The target is an IDEAL domain-containing protein: MHPEVDDFIEVTSEAHPQNGLIGRVVAASLNKVTVNLYGSEVILSESLIRVRAKLGTRAHALLNLKSMMWDMDSLDDIGLYVLMDIALWMRDYDWCKEIYQRMVKAG

The starting antibody Fv, with each chain numbered sequentially, is: VH: EVQLLESGGGLVQPGGSLRLSCAASGFTLSKRVMSWVRQAPGKGLEWVSSIQPPGGLTYYADSVKGRFTISRDNSKNTLYLQMNSLRAEDTAVYYCARNALGMFTTKRGKEVWGQGTTVTVSS VL: QAVLTQPASLSASPGASASLTCTLRSGLDVGDHSIYWYQQKPGSPPQYLLRYISDSNKQQGSGVPSRFSGSKDASANAGILLISGLQSEDEADYYCMILYDNGKVFGGGTKLTVL

This is the structural model for those sequences.
């Protein structure tokens, strides 16, 4: 599957120090991609990655929500409440604790 | 409002050790790529080390591998550089810097640098 | 052999343009790299100016005037920083940087003098 801008990818080269990291495609050409890997911008050959979630899929939406929660300081109370419902639905209680701590701080 | 403040520089003998600190405010340090960059007197910039989420992957310039250790204390929102086996060529102003990108952002934000702390290695 | 080579100095007149080059060593292809540019004035930390990958993928740093722009010269294997409409405050040291070998590599820097 060919990576396109805004897709999520995974680094698959065992020799690469960032092997296994998830990243977001910032730019794509014929056989190279520029990827944001947890804040580190890198150019990788398509042979060193695989597409993990295409833009427009449910998997992409879930990864995008996780990335938005990475900096919870930017969410208002309504946004935090929505994310708590999602985290509870997923039974991700560690994430619930982080959201709760943010709600109490904002309160 | 994002600020970085380095400290811990000073005069040290060759072979000595020193720990630099970089206190961060206005953001969560453990969620960003953080770097140390140094500049010897009258010379150019030299990248020293970086630490990257998740979990804290670390990277070092060849010139400091095995002697320097980058780390962070998330409870204090502080970045460290432990410098051992110091040499005269390690004499420099040491800057800490925050990368412009968040976890999966597609737009670069502001790259932030501290004012630097001076390390002098002299016998 | 240095990974990035920059000329040590460059002079230009106020109102003119300056073209600062950052040449990658043989074995590296400028088309494969994001080129980052930094400005440093005496006594101050460096400031990020811009990043250039291609005309469709570039980014100006916050508050950086539009007269600063990036490009690449593939035949010279070089990144280029163009500063048009030079002003006296543009007199500074300029560094390029690429991500290389799991880290960052800076060029040696160019001192720009505005006469």
């Amino acid at each position: 599957m060919h990576p396109e801008v805004d897709d999520f990818i995974e680094v698959t080269s065992e020799a690469h120090p960032q092997n296994g990291l998830i990243g977001r495609v910032v730019a794509a050409s014929l056989n190279k991609v520029t990827v944001n890997l947890y804040g580190s911008e890198v150019i990788l050959s398509e042979s060193l990655i695989r597409v993990r979630a295409k833009l427009g899929t449910r998997a992409h939406a879930l990864l995008n929500l996780k990335s938005m929660m990475w900096d919870m300081d930017s969410l208002d109370d309504i946004g935090l409440y929505v994310l708590m419902d999602i985290a509870l639905w997923m039974r991700d209680y560690d994430w619930c604790k982080e959201i709760y701590q943010r709600m109490v701080k904002a309160g | 409002e994002v600020q970085l403040l380095e400290s811990g520089g000073g005069l040290v003998q060759p072979g000595g050790s020193l720990r630099l600190s970089c206190a961060a405010s206005g953001f969560t340090l453990s969620k960003r790529v953080m770097s140390w960059v140094r500049q010897a007197p009258g010379k150019g910039l030299e990248w020293v080390s970086s630490i990257q989420p998740p979990g804290g992957l670390t990277y070092y310039a060849d010139s400091v591998k095995g002697r320097f250790t980058i780390s962070r204390d998330n409870s204090k929102n502080t970045l460290y550089l432990q410098m051992n086996s110091l040499r005269a060529e390690d004499t420099a102003v040491y800057y800490c810097a925050r990368n412009a990108l968040g976890m999966f952002t597609t737009k670069r934000g502001k790259e932030v640098w501290g004012q630097g702390t001076t390390v002098t290695v002299s016998s | 052999q240095a990974v990035l080579t920059q000329p040590a100095s460059l002079s230009a007149s106020p109102g003119a343009s300056a073209s600062l080059t950052c040449t990658l060593r043989s074995g590296l292809d400028v088309g494969d790299h994001s080129i980052y540019w930094y400005q440093q004035k005496p006594g101050s930390p460096p400031q990020y100016l811009l990043r250039y990958i291609s005309d469709s993928n570039k980014q100006q740093g916050s508050g950086v005037p539009s007269r600063f722009s990036g490009s690449k010269d593939a035949s010279a294997n070089a990144g280029i920083l163009l500063i048009s409409g030079l002003q006296s405050e543009d007199e500074a040291d300029y560094y390029c940087m690429i991500l290389y070998d799991n880290g960052k590599v800076f060029g040696g820097g160019t001192k720009l003098t505005v006469l």

All structures and binding effects described here are computed predictions, not measurements.

## Mutant 1

We begin with heavy-chain K31T and F104L and light-chain D32S and R51I. In the parent, meaning the best design so far, K31 hydrogen-bonds to target W70, F104 fills a patch including target F8, I22 and Y38, D32 grazes target K32, and R51 forms a salt bridge with target E41.

In two words, the prediction is far worse. The mutant cannot be placed reliably on the target, so contacts cannot tell us why. We keep the parent.

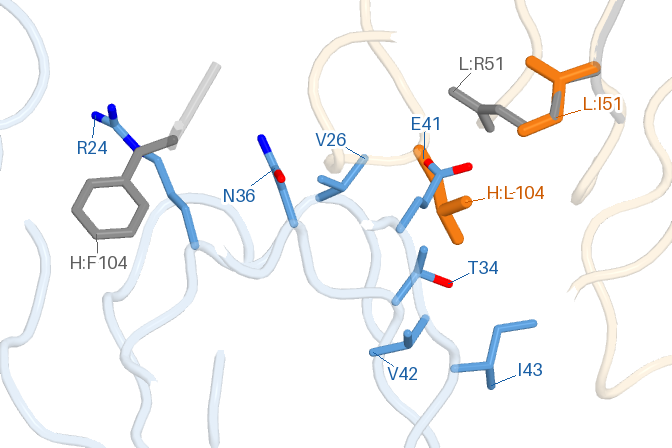
Heavy-chain F104L and light-chain R51I, overlaid on the parent's pose, with old side chains gray, new ones orange and target residues, including R24 and E41, blue. These views use one predicted model apiece and draw its polar contacts as dashes; the description keeps to bonds found in a majority of the models.

## Mutant 2

Heavy-chain L57V shortens a CDR-H2 residue that brushes target P17 and L21.

Against this target, the mutant is a worse predicted binder than the parent and is dropped. Valine brushes only P17, and heavy-chain F104 loses target G23. Leucine's extra reach may matter even where contact is light.

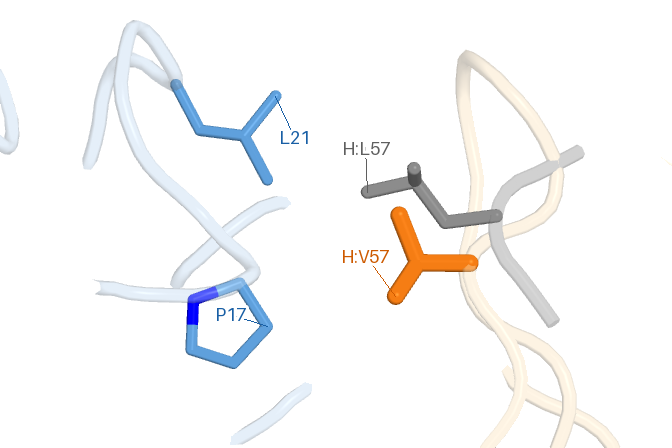
Heavy-chain L57V beside target P17 and L21.

## Mutant 3

Heavy-chain K107S and R108N remove two positive charges from CDR-H3. K107 has no stable target contact, while R108 pairs with target E41.

Compared with the parent, the mutant shows a gain in predicted affinity and becomes the new parent. N108 hydrogen-bonds to the backbone of target S67, and light-chain D32 engages target K32 and T34, although CDR-H3 loses hydrogen bonds to target Y38 and G39. This rearrangement may explain the gain, but neither substitution is isolated.

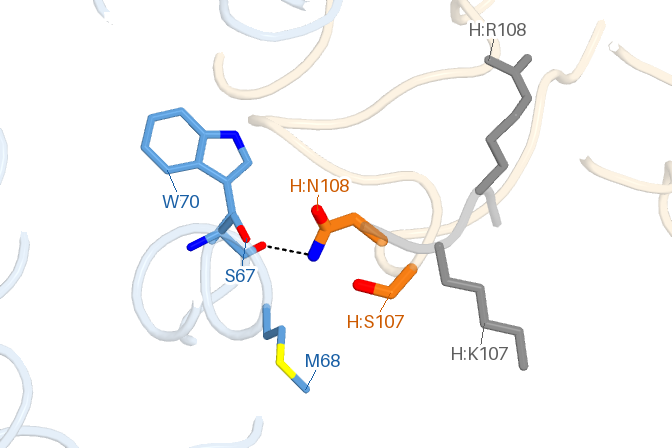
Heavy-chain R108N and K107S near target S67, M68 and W70, with the old binder overlaid on the new pose.

## Mutant 4

Light-chain R51S replaces the framework arginine that pairs with target E41.

Should the binder carry R51S, its affinity is expected to fall, so arginine stays. Serine makes no lasting contact. Being short and uncharged, it cannot replace the salt bridge, which probably accounts for the loss.

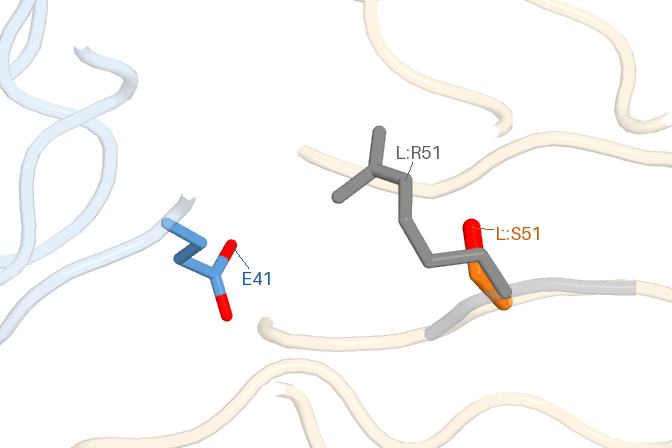
Light-chain R51S beside target E41.

## Mutant 5

Light-chain L99W enlarges a CDR-L3 residue resting against target E41.

Judged against the parent, L99W confers improved predicted binding and is carried forward. Tryptophan covers both S40 and E41, while heavy-chain Q52 gains a hydrogen bond to S40 and light-chain I53 meets target V26. The broad ring probably fits this target strand more fully than leucine does.

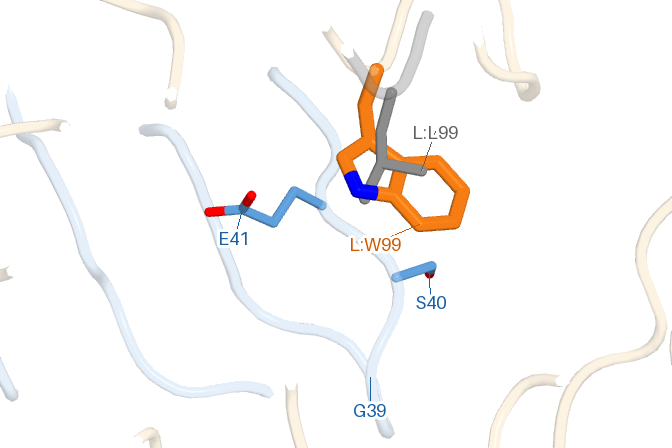
Light-chain L99W beside target G39, S40 and E41.

## Mutant 6

Next come heavy-chain Q52S, N108R and K110M with light-chain Y100D. Q52 hydrogen-bonds to target Q18, S40 and the L37 backbone, and N108 now bonds to target D71. The other two have no stable target contact.

Summed up briefly, predicted binding is far worse, and the parent stays. S52 only grazes target Y38 and S40, and the other new residues find no steady partner. Serine may be too short for glutamine's hydrogen bonds, though any of the substitutions could contribute.

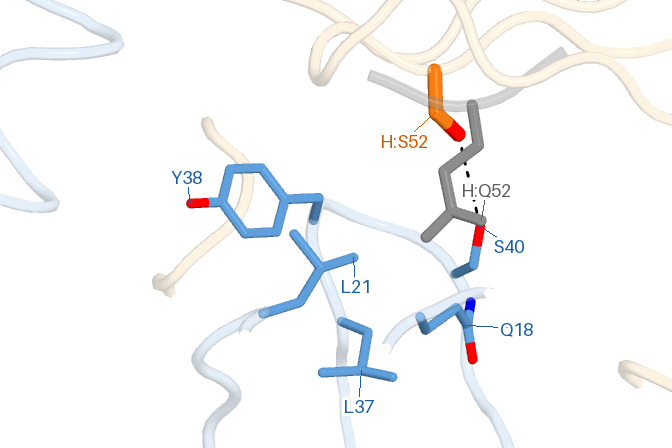
Heavy-chain Q52S near target Q18, L37 and S40.

## Mutant 7

Heavy-chain Y59F removes the hydroxyl from a CDR-H2 tyrosine that hydrogen-bonds to target Q18.

The mutant is modelled as about as good a binder as the parent, which we retain. Phenylalanine lies against target P17 and Q18, suggesting that the hydrogen bond is worth little or that packing replaces it.

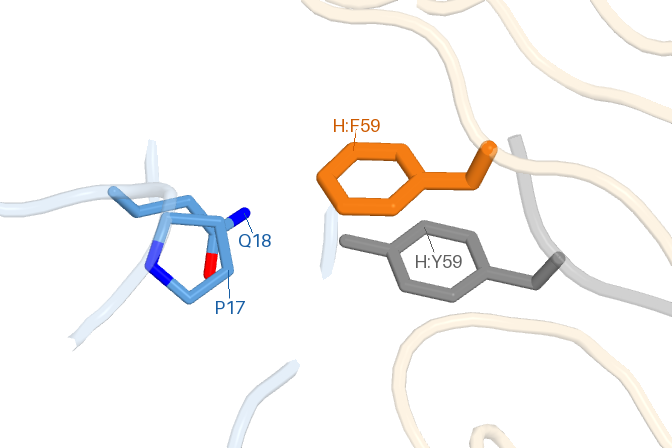
Heavy-chain Y59F beside target P17 and Q18.

## Mutant 8

Heavy-chain L57T joins light-chain H33S, R51Y and N57Y. In that order, the old residues touch target Q18, lie against I43, pair with E41 and skim V26.

Relative to the parent, this mutant shows a large loss of predicted affinity and is discarded. The pose shifts. Light-chain Y57 engages target V5, D6 and V26, but T57 and Y51 lose contact and S33 scarcely reaches I43. As with R51S, the missing salt bridge is a likely contributor.

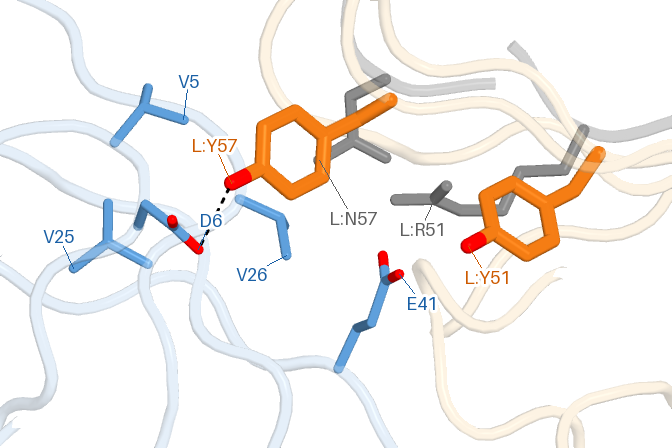
Light-chain N57Y and R51Y near target V5, D6, V26 and E41.

## Mutant 9

Here heavy-chain Q52V, P53N and M103N accompany light-chain W99Y. Q52 bonds to target Q18, L37 and S40, P53 skims Y38 and W70, M103 presses against Y38, S67 and W70, and W99 covers S40 and E41.

If the binder takes these substitutions, its computed affinity falls, so none is kept. V52 and N53 touch only Y38, N103 loses S67, and Y99 retains tryptophan's partners. The loss may reflect valine's nonpolar side chain and the disappearance of the light-chain R51 salt bridge.

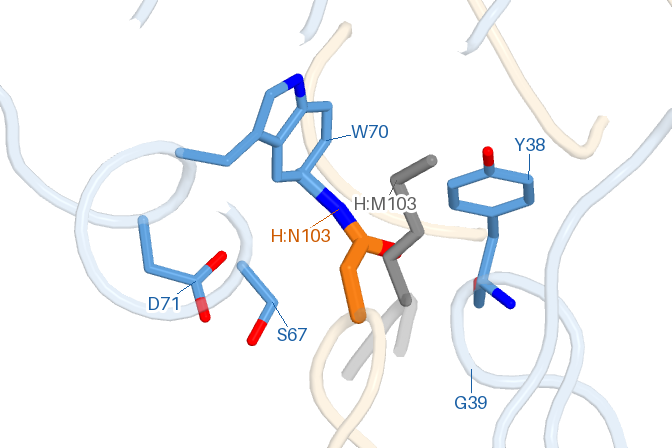
Heavy-chain M103N near target Y38, S67 and W70.

## Mutant 10

Heavy-chain Q52E and light-chain W99N alter two residues that meet at target S40, the first hydrogen-bonding to it and the second covering it.

Set against the parent, the pair confers diminished predicted binding and is dropped. E52 still bonds to target Q18 and S40 but loses the L37 backbone, perhaps because glutamate lacks glutamine's donor group. N99 bonds to target E41 but gives up the ring's packing. Either change could be responsible.

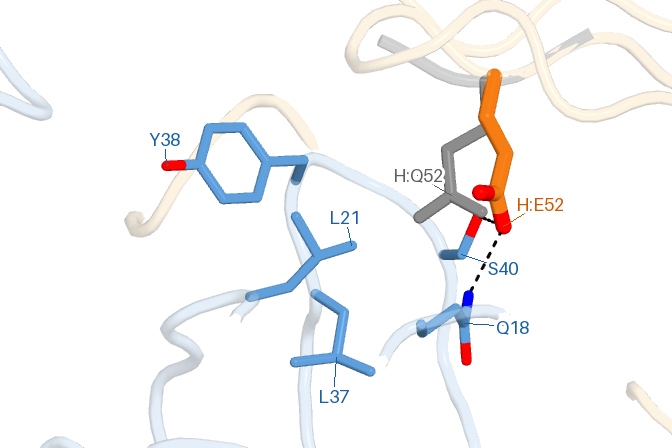
Heavy-chain Q52E near target Q18, L37 and S40.

## Mutant 11

Heavy-chain P53G replaces a proline lightly touching target Y38 and W70, and light-chain S34M replaces a serine hydrogen-bonded to target E41.

The short verdict on predicted binding is much worse, so the parent remains. G53 loses contact, and M34 rests on E41 without the hydrogen bond. Heavy-chain Q52 and P54 also lose contacts, so glycine may loosen CDR-H2, while methionine may be a poor neighbour for a carboxylate.

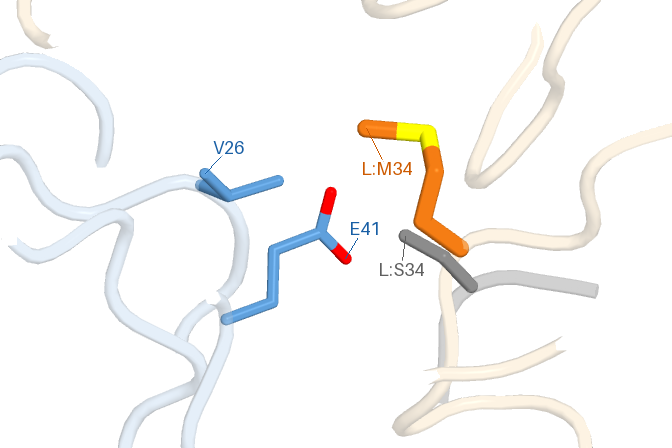
Light-chain S34M near target V26 and E41.

## Mutant 12

This mutant combines heavy-chain L101S and N108H with light-chain D32V and N57I. On the target, L101 touches N36, G39 and E41, N108 bonds to D71, D32 pairs with K32, and N57 grazes V26.

The result is a poorer predicted binder than the parent and is set aside. S101 and H108 contact target D71, and I57 meets V5 and V26. However, V32 cannot form the salt bridge, and heavy-chain M103 leaves target Y38 and W70, losses that plausibly outweigh the gains.

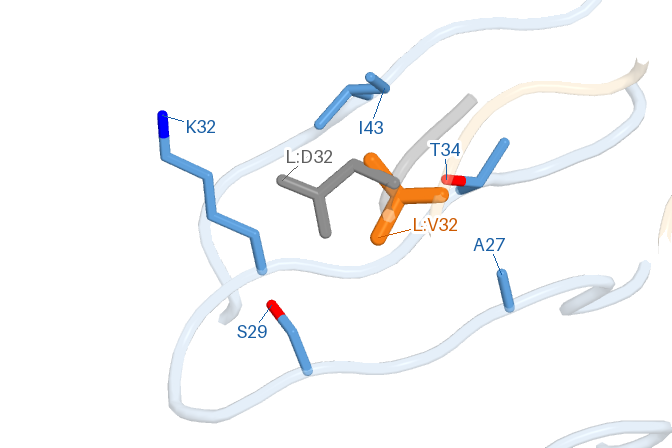
Light-chain D32V near target K32, T34 and I43.

## Mutant 13

Heavy-chain Q52Y comes with light-chain Y36H. Q52 bonds to target Q18, L37 and S40, while Y36 bonds to and leans on target E41.

In comparison to the parent, predicted affinity declines, and neither is kept. Y52 holds only S40, and H36 hardly reaches E41. A bulky ring may be unable to reproduce glutamine's bonding geometry, though the two effects cannot be separated.

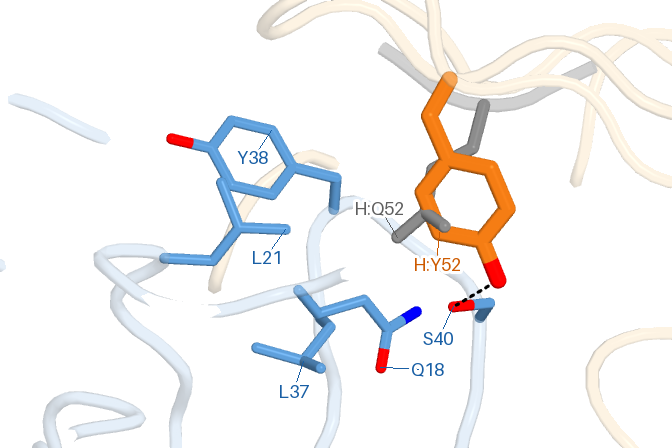
Heavy-chain Q52Y near target Q18, Y38 and S40.

## Mutant 14

Heavy-chain L101G and T105N both lie in CDR-H3. L101 sits against target N36, G39 and E41, and T105 brushes N36.

Should the binder carry both, its affinity is expected to hold roughly steady, so the parent stays. G101 skims target Y38 and G39, N105 still brushes N36, and light-chain Y36 lets go of E41. Those lost contacts may be dispensable, or offset by new ones such as heavy-chain F104 against target L63.

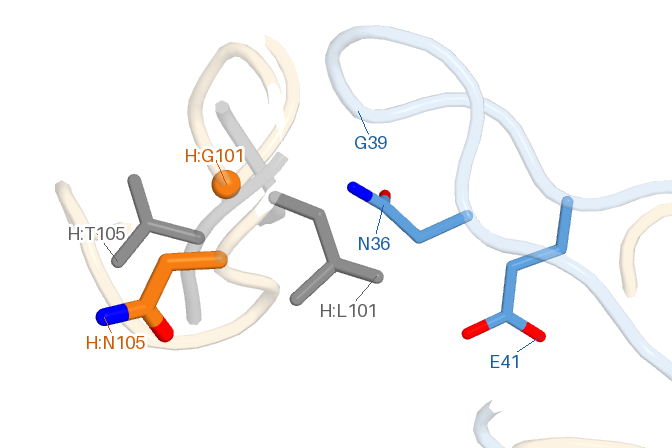
Heavy-chain L101G and T105N near target N36, G39 and E41.

## Mutant 15

Heavy-chain G55R, M103F and N108R are combined with light-chain H33F. G55 has no stable contact, M103 lies against target Y38, S67 and W70, N108 bonds to D71, and H33 touches I43.

Judged against the parent, the set confers stronger predicted binding, and all four are carried forward. R55 bonds to the target N19 backbone and rests on L21. F103 keeps methionine's partners, adding target F8 and a backbone hydrogen bond to D71. F33 stays on I43, and R108 has no steady partner. Added reach and aromatic packing are plausible causes, but no substitution can take sole credit.

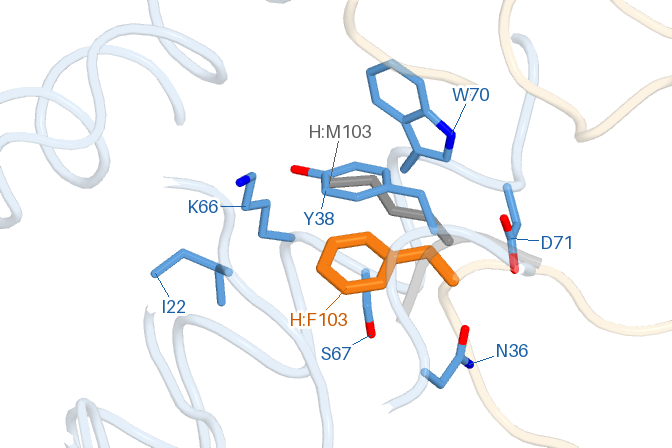
Heavy-chain M103F among target Y38, S67, W70 and D71.

## Mutant 16

Heavy-chain F103Y and light-chain F33Y each add a hydroxyl. F103 sits among target F8, Y38, S67 and W70, and F33 against target I43.

In a word, the predicted effect is neutral, and the phenylalanines stay. Y103 loses target F8 but bonds to the I22 backbone, while Y33 keeps I43. Both sites appear to accept either ring.

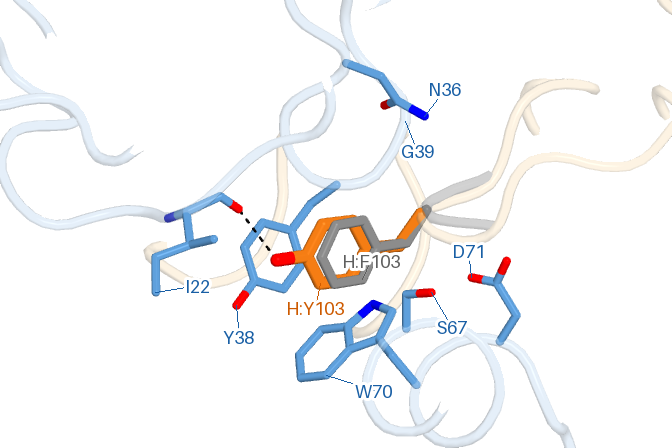
Heavy-chain F103Y near target I22, Y38 and W70.

## Mutant 17

Heavy-chain P53L, F104V and T105V come with light-chain N57S. On the target, P53 touches Y38, F104 now lies against N64, S67 and M68 with a backbone bond to D71, T105 bonds to R24, and N57 skims V5 and V26.

For this target, the mutant is a weaker predicted binder than the parent and is dropped. L53 and S57 keep similar contacts, but V104 reaches only R24 and S67, and V105 touches R24 without bonding. Reduced helix coverage and lost hydrogen bonds are likely causes.

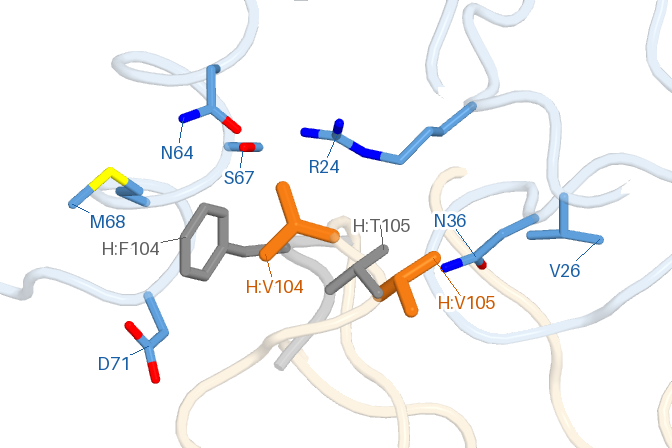
Heavy-chain F104V and T105V near target R24, N64, S67 and M68.

## What the target wants

The best design is mutant 15, predicted to bind far better than the start: VH: EVQLLESGGGLVQPGGSLRLSCAASGFTLSKRVMSWVRQAPGKGLEWVSSIQPPRGLTYYADSVKGRFTISRDNSKNTLYLQMNSLRAEDTAVYYCARNALGFFTTSRGKEVWGQGTTVTVSS VL: QAVLTQPASLSASPGASASLTCTLRSGLDVGDFSIYWYQQKPGSPPQYLLRYISDSNKQQGSGVPSRFSGSKDASANAGILLISGLQSEDEADYYCMIWYDNGKVFGGGTKLTVL

It carries heavy-chain G55R, M103F and K107S and light-chain H33F and L99W, with heavy-chain position 108 back to arginine.

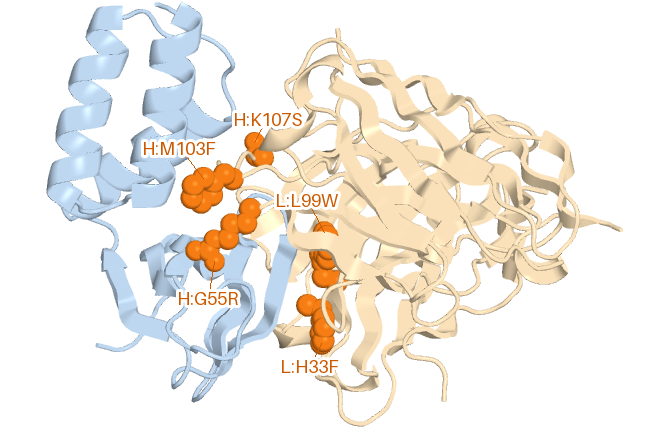
The final complex, with the target pale blue, the binder pale orange and side chains that differ from the start as orange spheres.

Around target S40 and E41, the predictions favor arginine at light-chain 51 for its salt bridge and tryptophan at light-chain 99 for broad packing. Near target P17, they favor leucine over valine at heavy-chain 57. Single substitutions support each of these choices.

Less directly, the combined mutants favor aromatic rings at heavy-chain 103 and 104, against target Y38 and the helical stretch from N64 to W70. They also favor glutamine at heavy-chain 52 and serine at light-chain 34 for hydrogen bonding, and light-chain D32 opposite target K32. Heavy-chain R55 and a ring at light-chain 33 fit well, though their separate contributions are unknown.

The predictions argue against removing the E41 salt bridge, shrinking the main packing residues above, or replacing heavy-chain Q52 or P53, although those two are only ever changed alongside others. Heavy-chain positions 59, 101 and 105 tolerate some change. New contacts at the edge of the site do not appear to repay losses at its centre.